# Designing a minibinder against a Limosilactobacillus PepSY domain-containing protein

The target is a PepSY domain-containing protein from Limosilactobacillus.

Target sequence: MTKKSFKKQAIHLFAVTVLTTSSLGGVVLATTPIASAATVSQSKIKIDEKTAVQKFNKQFKNVKIDEIQLETKGNKFVYEISGSDNQKEYSADVNAKSGKVTNAHSEPANNGEQKNHLNLDKLISRKKANQIAEKAAKKGQGQSWTLENENGTPVWEVEVVNGKKSTEVKINAQSKKVLNVEQDN

Starting binder sequence: QYQEYILDPNNPDERAIIRTAKRLSRAQRRLRQLKEAGDPEDAEEIDDLESLIALLQARLARYLARFDAAQ

Here is the predicted structure of the unmutated complex.
Amino acid sequence: MTKKSFKKQAIHLFAVTVLTTSSLGGVVLATTPIASAATVSQSKIKIDEKTAVQKFNKQFKNVKIDEIQLETKGNKFVYEISGSDNQKEYSADVNAKSGKVTNAHSEPANNGEQKNHLNLDKLISRKKANQIAEKAAKKGQGQSWTLENENGTPVWEVEVVNGKKSTEVKINAQSKKVLNVEQDN
Amino acid sequence: QYQEYILDPNNPDERAIIRTAKRLSRAQRRLRQLKEAGDPEDAEEIDDLESLIALLQARLARYLARFDAAQ
């Protein structure tokens, strides 16, 4: 099944990347390689996701949370939090060490998109989700964590990285049950 | 090269593709803006964005490969 909801963005990703890299360094027909992610120590994560949401809601008052992403950006961890009200979708980054909010932006709400807002009360923490995911993957360290509702169920998805291999683990954020383990090389 | 995808944002796997593509597009636009400005104070953010872009490109490629295989 193929849909056009964001084709122009996906289409331009491949074309823009190739044109940018191919024009550098004096005529190189470079393809964009799939690079191994360098692991970053989780000790650099100083604030938790509840604190990050509080920082986000100081920036965007009365906005309900739709998604929390934590992942590497350089040698840092950065939250990207998305939320909405009846009129707009809002996003901002929150530095996982300092709590500084950057890249705050909004856009009109997509009327065709269902929103199941998150309520962090009674959900397992990112730290707990990480422990469960690393155990399920057997080897590696968590490097990316996403919390969102999947069809009304709050789910943590954790990317566990071991060298060049990554394992994606989905966890029911209420029950702690591992829903899926999928290894990608 | 250019490929078109029509994706259902209510399907979790397809929403993951949409989310990753939007984040990548936003990061690439920001990187282009910083490089065009040419401010040496932006060097660290440029390096950080290049790292994030590589990560998102790899993730998007994996997600698209899974989607293509499932069709």

Every structure and every binding effect described here is computed by a model; none has been measured in the laboratory.

## 1. R19H + L24I

Both mutations sit on the binder's first helix. In the starting design, R19 lies against the target's E67 and forms salt bridges with E67 and E148, while L24 has no steady contact with the target. Predicted affinity is far lower for this variant, so the starting design remains the current lead. The model does not settle on a reliable placement, leaving no new contacts to read. One plausible reason is that histidine is shorter than arginine and often uncharged, so it answers the two acids less well, but L24I is not ruled out.

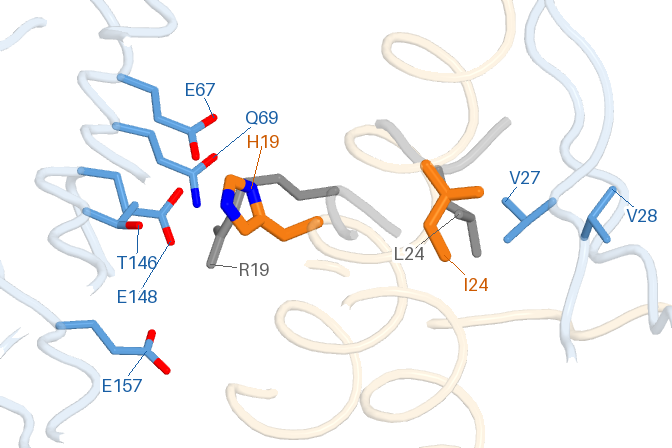
R19H + L24I, with the old side chains in gray, the new ones in orange and target residues, including E67 and E148, in blue. The close-ups each come from a single predicted structure, whose polar contacts are dashed; the text goes by what most predictions agree on, which may be fewer bonds.

## 2. E41D + Y63R

Both positions are on the second helix. E41 touches nothing on the target, and Y63 only grazes the target's E157 and E168. Predicted binding is stronger, and this variant becomes the current lead. D41 still makes no contact, whereas R63 forms salt bridges with both E157 and E168. A positive charge facing two acids probably helps, although the pose also shifts: binder Y5 gains a backbone-to-backbone hydrogen bond with the target's I11, and the contacts of P9 and N10 with the target's E113 and Q114 disappear.

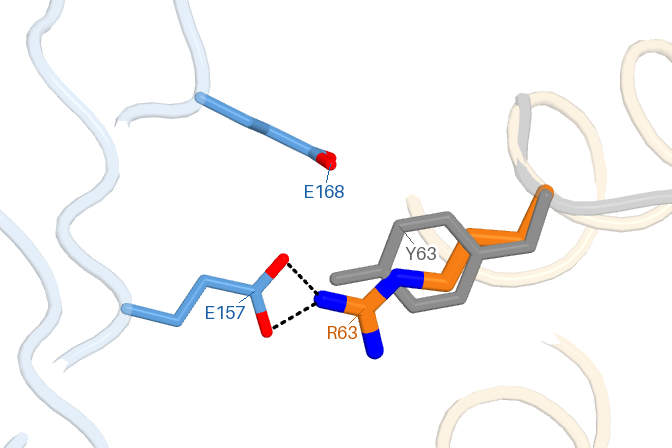
Y63R beside the target's E157 and E168.

## 3. N10M + L55I

N10, in a loop near the start of the binder, makes a backbone hydrogen bond to the target's N151. L55, on the second helix, has slight contact with A35, E71 and T72. The modelled interaction gets much weaker, and the lead does not change. M10 now rests on the target's I11, and I55 still only brushes E71 and T72, but the binder sits in a different pose. The local contacts do not explain so large a drop, and the two mutations cannot be separated.

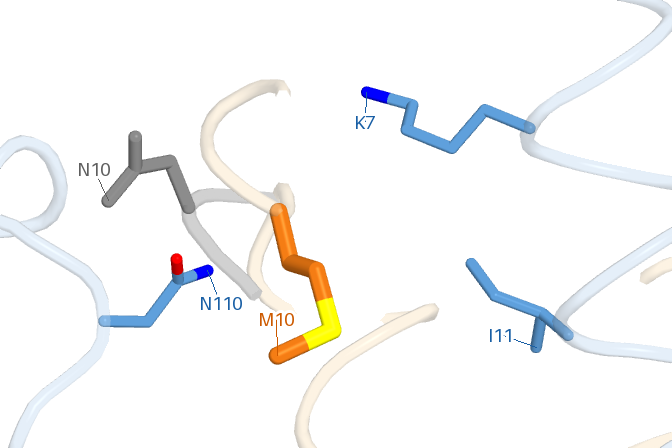
N10M near the target's K7, I11 and N110, with the old binder laid onto the new pose.

## 4. I6D + P12N + R63N

In the current lead, I6 on the binder's first strand sits against the target's K8. P12, at the start of the first helix, has minor contact with E150, N151 and K170, and R63 holds its salt bridges with E157 and E168. This combination is expected to hurt badly, and it is not carried forward. D6 and N63 have no steady contacts, and N12 touches E150 and K170 only lightly. Losing the charge at position 63 may contribute, since neutral asparagine cannot pair with the acids. The pose also moves, and the backbone hydrogen bonds from Y5 and L7 to the target's I11 and Q9 are lost.

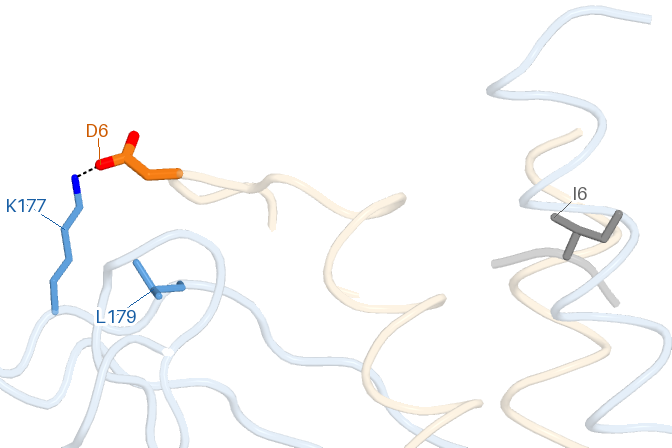
I6D near the target's K177 and L179, with the old binder laid onto the new pose.

## 5. I18Q + R63K

I18, on the first helix, rests on the target's Q9 and I11; R63 still bridges E157 and E168. Predicted affinity is essentially unchanged, and the current lead stays in place. Q18 loses its steady contacts, while K63 keeps both salt bridges, as expected of another long, positively charged side chain. The pose shifts as well, trading Y5's contacts with I11 and L13 for new ones made by I6 and E14, the latter including a salt bridge with the target's K7.

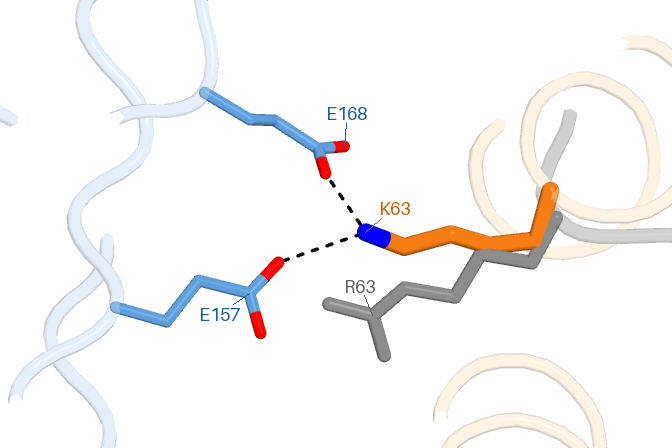
R63K beside the target's E157 and E168.

## 6. S25A + R63L

S25 lies on the first helix without touching the target, and R63 again starts from its two salt bridges. With these mutations, predicted binding is weaker, and the lead is retained. A25 makes no contact either, and L63 has none that is steady. Leucine carries no charge to offer E157 and E168, which is a likely part of the loss. The shifted pose also gives up Y2's contact with F14 and Y5's contacts with I11 and L13, so position 63 may not be the whole story.

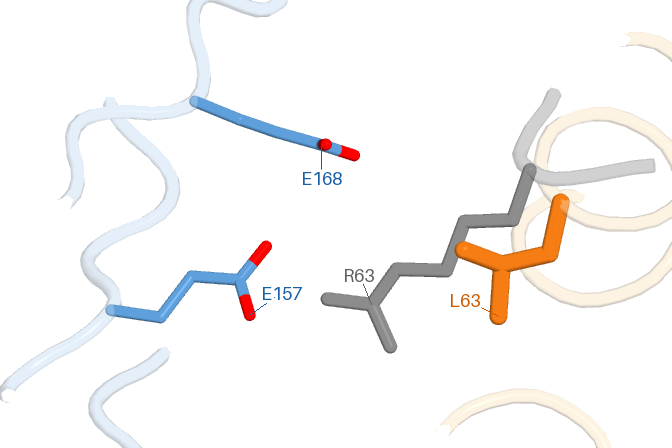
R63L beside the target's E157 and E168.

## 7. S25Y + L64Y + R66I

S25 is free of the target, L64 on the second helix lightly touches L13, and R66 near that helix's end forms salt bridges with E168 and E182. Predicted affinity falls sharply, leaving the lead as it was. No trustworthy pose emerges, so the new side chains cannot be assigned contacts. Replacing a charged arginine with greasy isoleucine beside two acids is a reasonable suspect, but the two added tyrosines could be equally responsible.

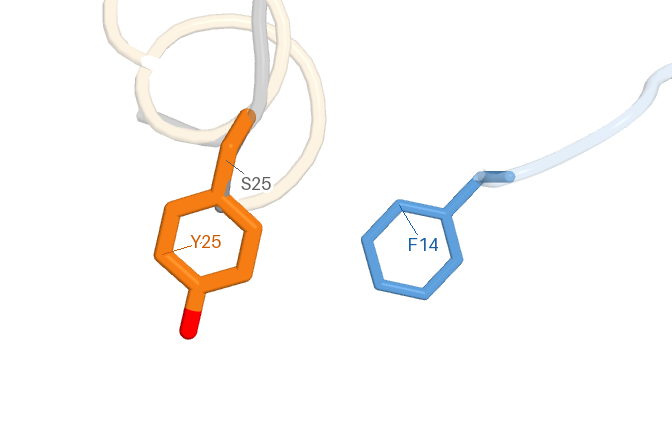
S25Y near the target's F14, with the variant laid onto the earlier design's pose.

## 8. I6Q + L7W

These neighbors are on the binder's first strand. I6 sits against the target's K8; L7 makes a backbone-to-backbone hydrogen bond with Q9 and lies on I11. The variant is predicted to bind far more weakly and is dropped. Its placement is too uncertain to interpret. Tryptophan is much bulkier than leucine and may not fit where the strand runs close to the target, though I6Q changes at the same time.

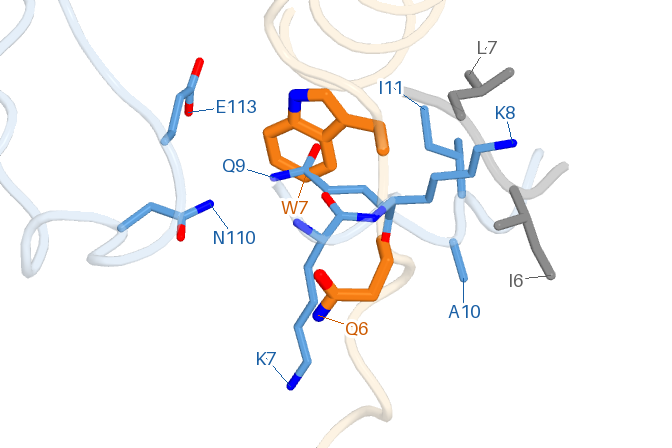
I6Q + L7W near the target's K8, Q9 and I11, with the variant laid onto the earlier design's pose.

## 9. R19K + R23K

Both arginines are on the first helix. R19 bridges the target's E67, E148 and E157, and R23 bridges E71 and E80 while resting on Q69. The pair is expected to help, and the variant becomes the current lead. K19 keeps E67 and E148 but not E157; K23 keeps both its acids and gains a hydrogen bond to Q69. Lysine preserves the positive charge, which explains why the bridges survive more readily than why the prediction improves. Elsewhere, L64 now packs against L13, and N10 loses its backbone hydrogen bond to N151.

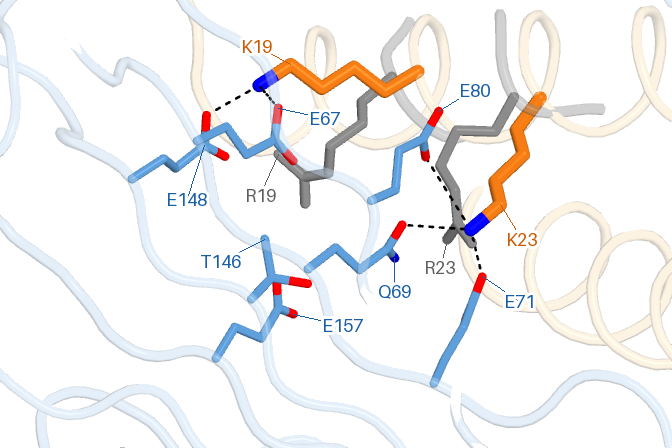
R19K + R23K among the target's E67, Q69, E71, E80 and E148.

## 10. I6E + K19R + R30I

I6 lies against the target's K8 and A10, K19 bridges E67 and E148, and R30, farther along the first helix, touches nothing steadily. Predicted affinity rises again, and all three mutations are carried forward in the new current lead. R19 makes the same contacts as K19 did, E6 only skims Q9 and A10, and I30 grazes N103. These modest changes do not reveal which mutation matters. Away from them, R26 regains a hydrogen bond to H105 and E45 forms a salt bridge with K73.

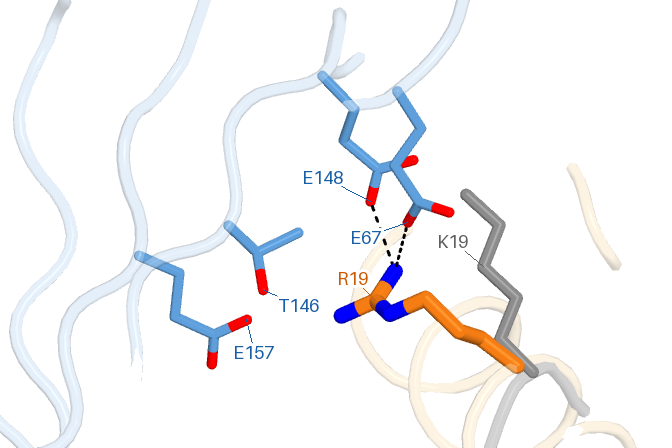
K19R among the target's E67, T146, E148 and E157.

## 11. R26E + L55R + L64A

R26, on the first helix, forms a salt bridge with the target's E80 and a hydrogen bond to H105. On the second helix, L55 lightly touches E71 and T72, and L64 packs on L13. The modelled interaction becomes far weaker, so the lead holds. The model offers no dependable pose. R26E places a negative charge where the lead faces an acid, a likely source of repulsion, but the loss of leucine at 64 and the new charge at 55 are confounded with it.

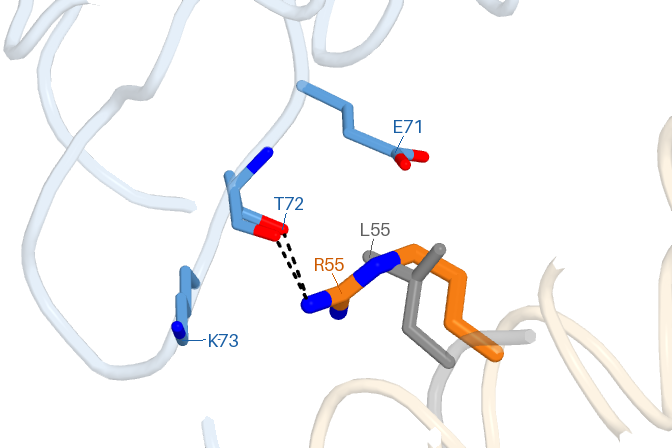
L55R near the target's E71, T72 and K73.

## 12. L7I + P12Y + R63K

L7 makes its backbone hydrogen bond with the target's Q9, P12 rests on E150 and N151, and R63 bridges E157. Predicted binding barely moves, and the current lead is kept. The contacts, however, are rearranged: I7 now lies against E150, T153, V155 and L179, Y12 gains a hydrogen bond to E157, and K63 bridges E157 and E168. E6 also forms a salt bridge with K177. In this shifted pose, the new contacts may offset the lost strand pairing.

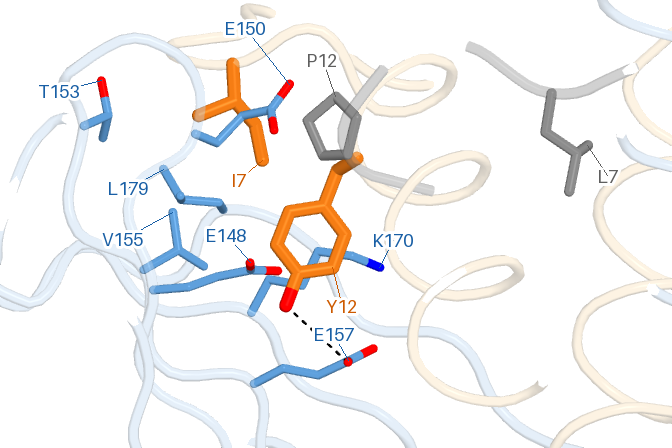
L7I + P12Y near the target's E150, V155, E157 and L179.

## 13. S51L + A54V

On the second helix, S51 forms a hydrogen bond to the backbone of the target's G74, and A54 has a faint contact with I34. Predicted affinity is lower, and neither mutation is kept. L51 only grazes G74, while V54 packs on I34. Leucine's side chain cannot make the hydrogen bond that serine made, which probably costs more than the extra contact at 54 returns.

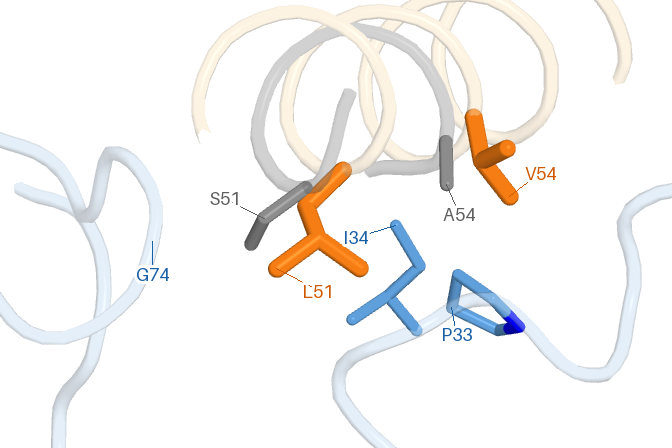
S51L + A54V near the target's P33, I34 and G74.

## 14. E6D + L55V

E6 lightly touches the target's Q9 and A10, and L55 does the same with E71 and T72. There is no clear change in predicted affinity, and the lead stands. D6 now brushes K8 instead, while V55 keeps its slight contacts. Both swaps are conservative, one acid for another and one small greasy side chain for another, which fits the flat result.

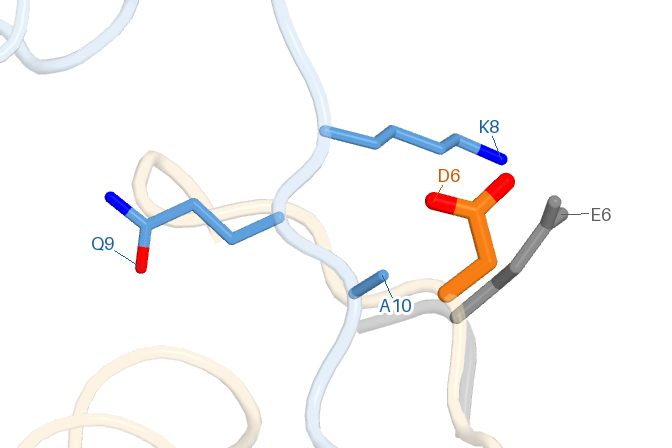
E6D near the target's K8, Q9 and A10.

## 15. D13T + R15L

Near the start of the first helix, D13 forms a salt bridge with the target's K170. R15 bridges E148 and also makes a hydrogen bond to the backbone of N149. Predicted binding is much weaker, and the lead is unchanged. T13 has no steady contact, and L15 merely skims E148. Both replacements remove a charge that was matched to an opposite one on the target, a likely reason for the loss, although the pose shifts too.

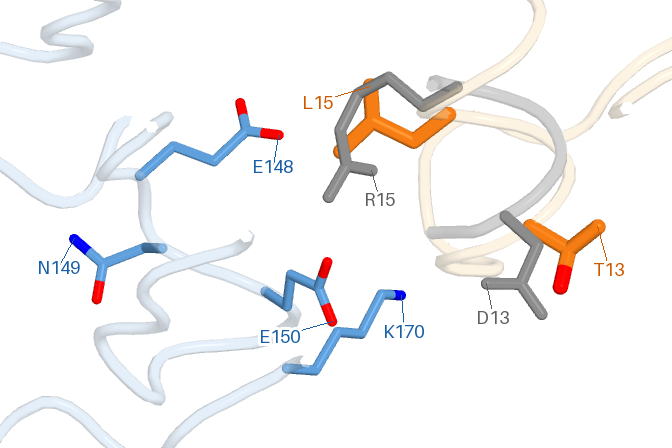
D13T + R15L near the target's E148, N149 and K170.

## 16. E4D + D8T + R62T

E4, on the first strand, makes a hydrogen bond to the target's H12; D8, in the following loop, barely meets K8; and R62, on the second helix, bridges E159 and D184. This variant is expected to hurt severely, and it is rejected. No reliable pose is available to show the new contacts. Threonine cannot replace arginine's positive charge between two acids, so R62T is a strong suspect, but its partners remain possible contributors.

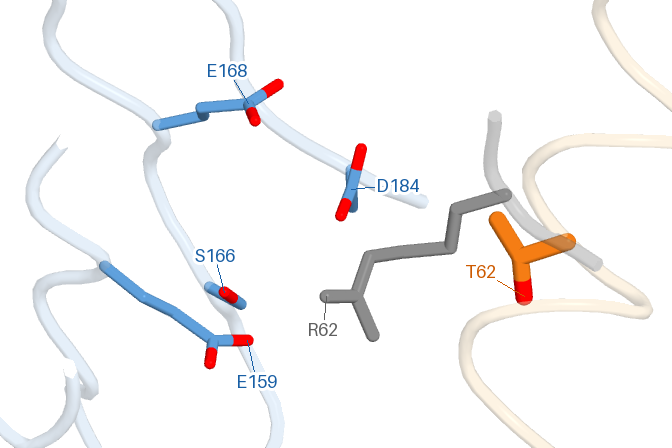
R62T near the target's E159, S166, E168 and D184.

## The overall best design

The best design is the variant from trial 10. It differs from the start by I6E, R23K, R30I, E41D and Y63R, and its predicted affinity is far higher than the starting design's.

Final binder sequence: QYQEYELDPNNPDERAIIRTAKKLSRAQRILRQLKEAGDPDDAEEIDDLESLIALLQARLARRLARFDAAQ

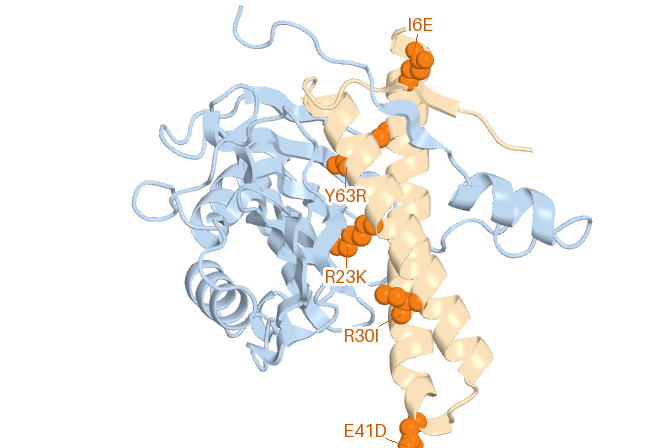
The whole final complex, with the target in pale blue, the binder in pale orange and the side chains that differ from the start as orange spheres.

## What this target wants from a binder

The predictions favor a binder that matches the target's charges. The target presents many acids, and the best design meets them with long, positive side chains: R15, R19, K23 and R26 on the first helix, and R59, R62, R63 and R66 on the second. Position 63 has the clearest support: arginine and lysine perform alike there in two combinations, while variants with asparagine or leucine do worse. At 19, either arginine or lysine appears in improved designs, while the variant with histidine falls badly.

The target's lysines call for the opposite charge. D13 faces K170, while E44, E45 and D48 face K73 and K76. Only D13 among these is tested, and only together with R15.

The first strand matters through its backbone, with Y5 and L7 pairing with the target's I11 and Q9. Bulk at position 7 looks risky, though isoleucine is tolerated in a shifted pose. Position 6 accepts glutamate or aspartate in the later lead; the earlier failures there came with other mutations. L64 suits the greasy L13, and S51 is best left able to hydrogen-bond near G74, although neither position is tested alone.

What to avoid, as far as the predictions show, is removing or reversing a matched charge, or putting a greasy side chain beside the target's acids. Since nearly every variant combines mutations, testing single changes at 7, 15, 62 and 66 would be the most informative next step.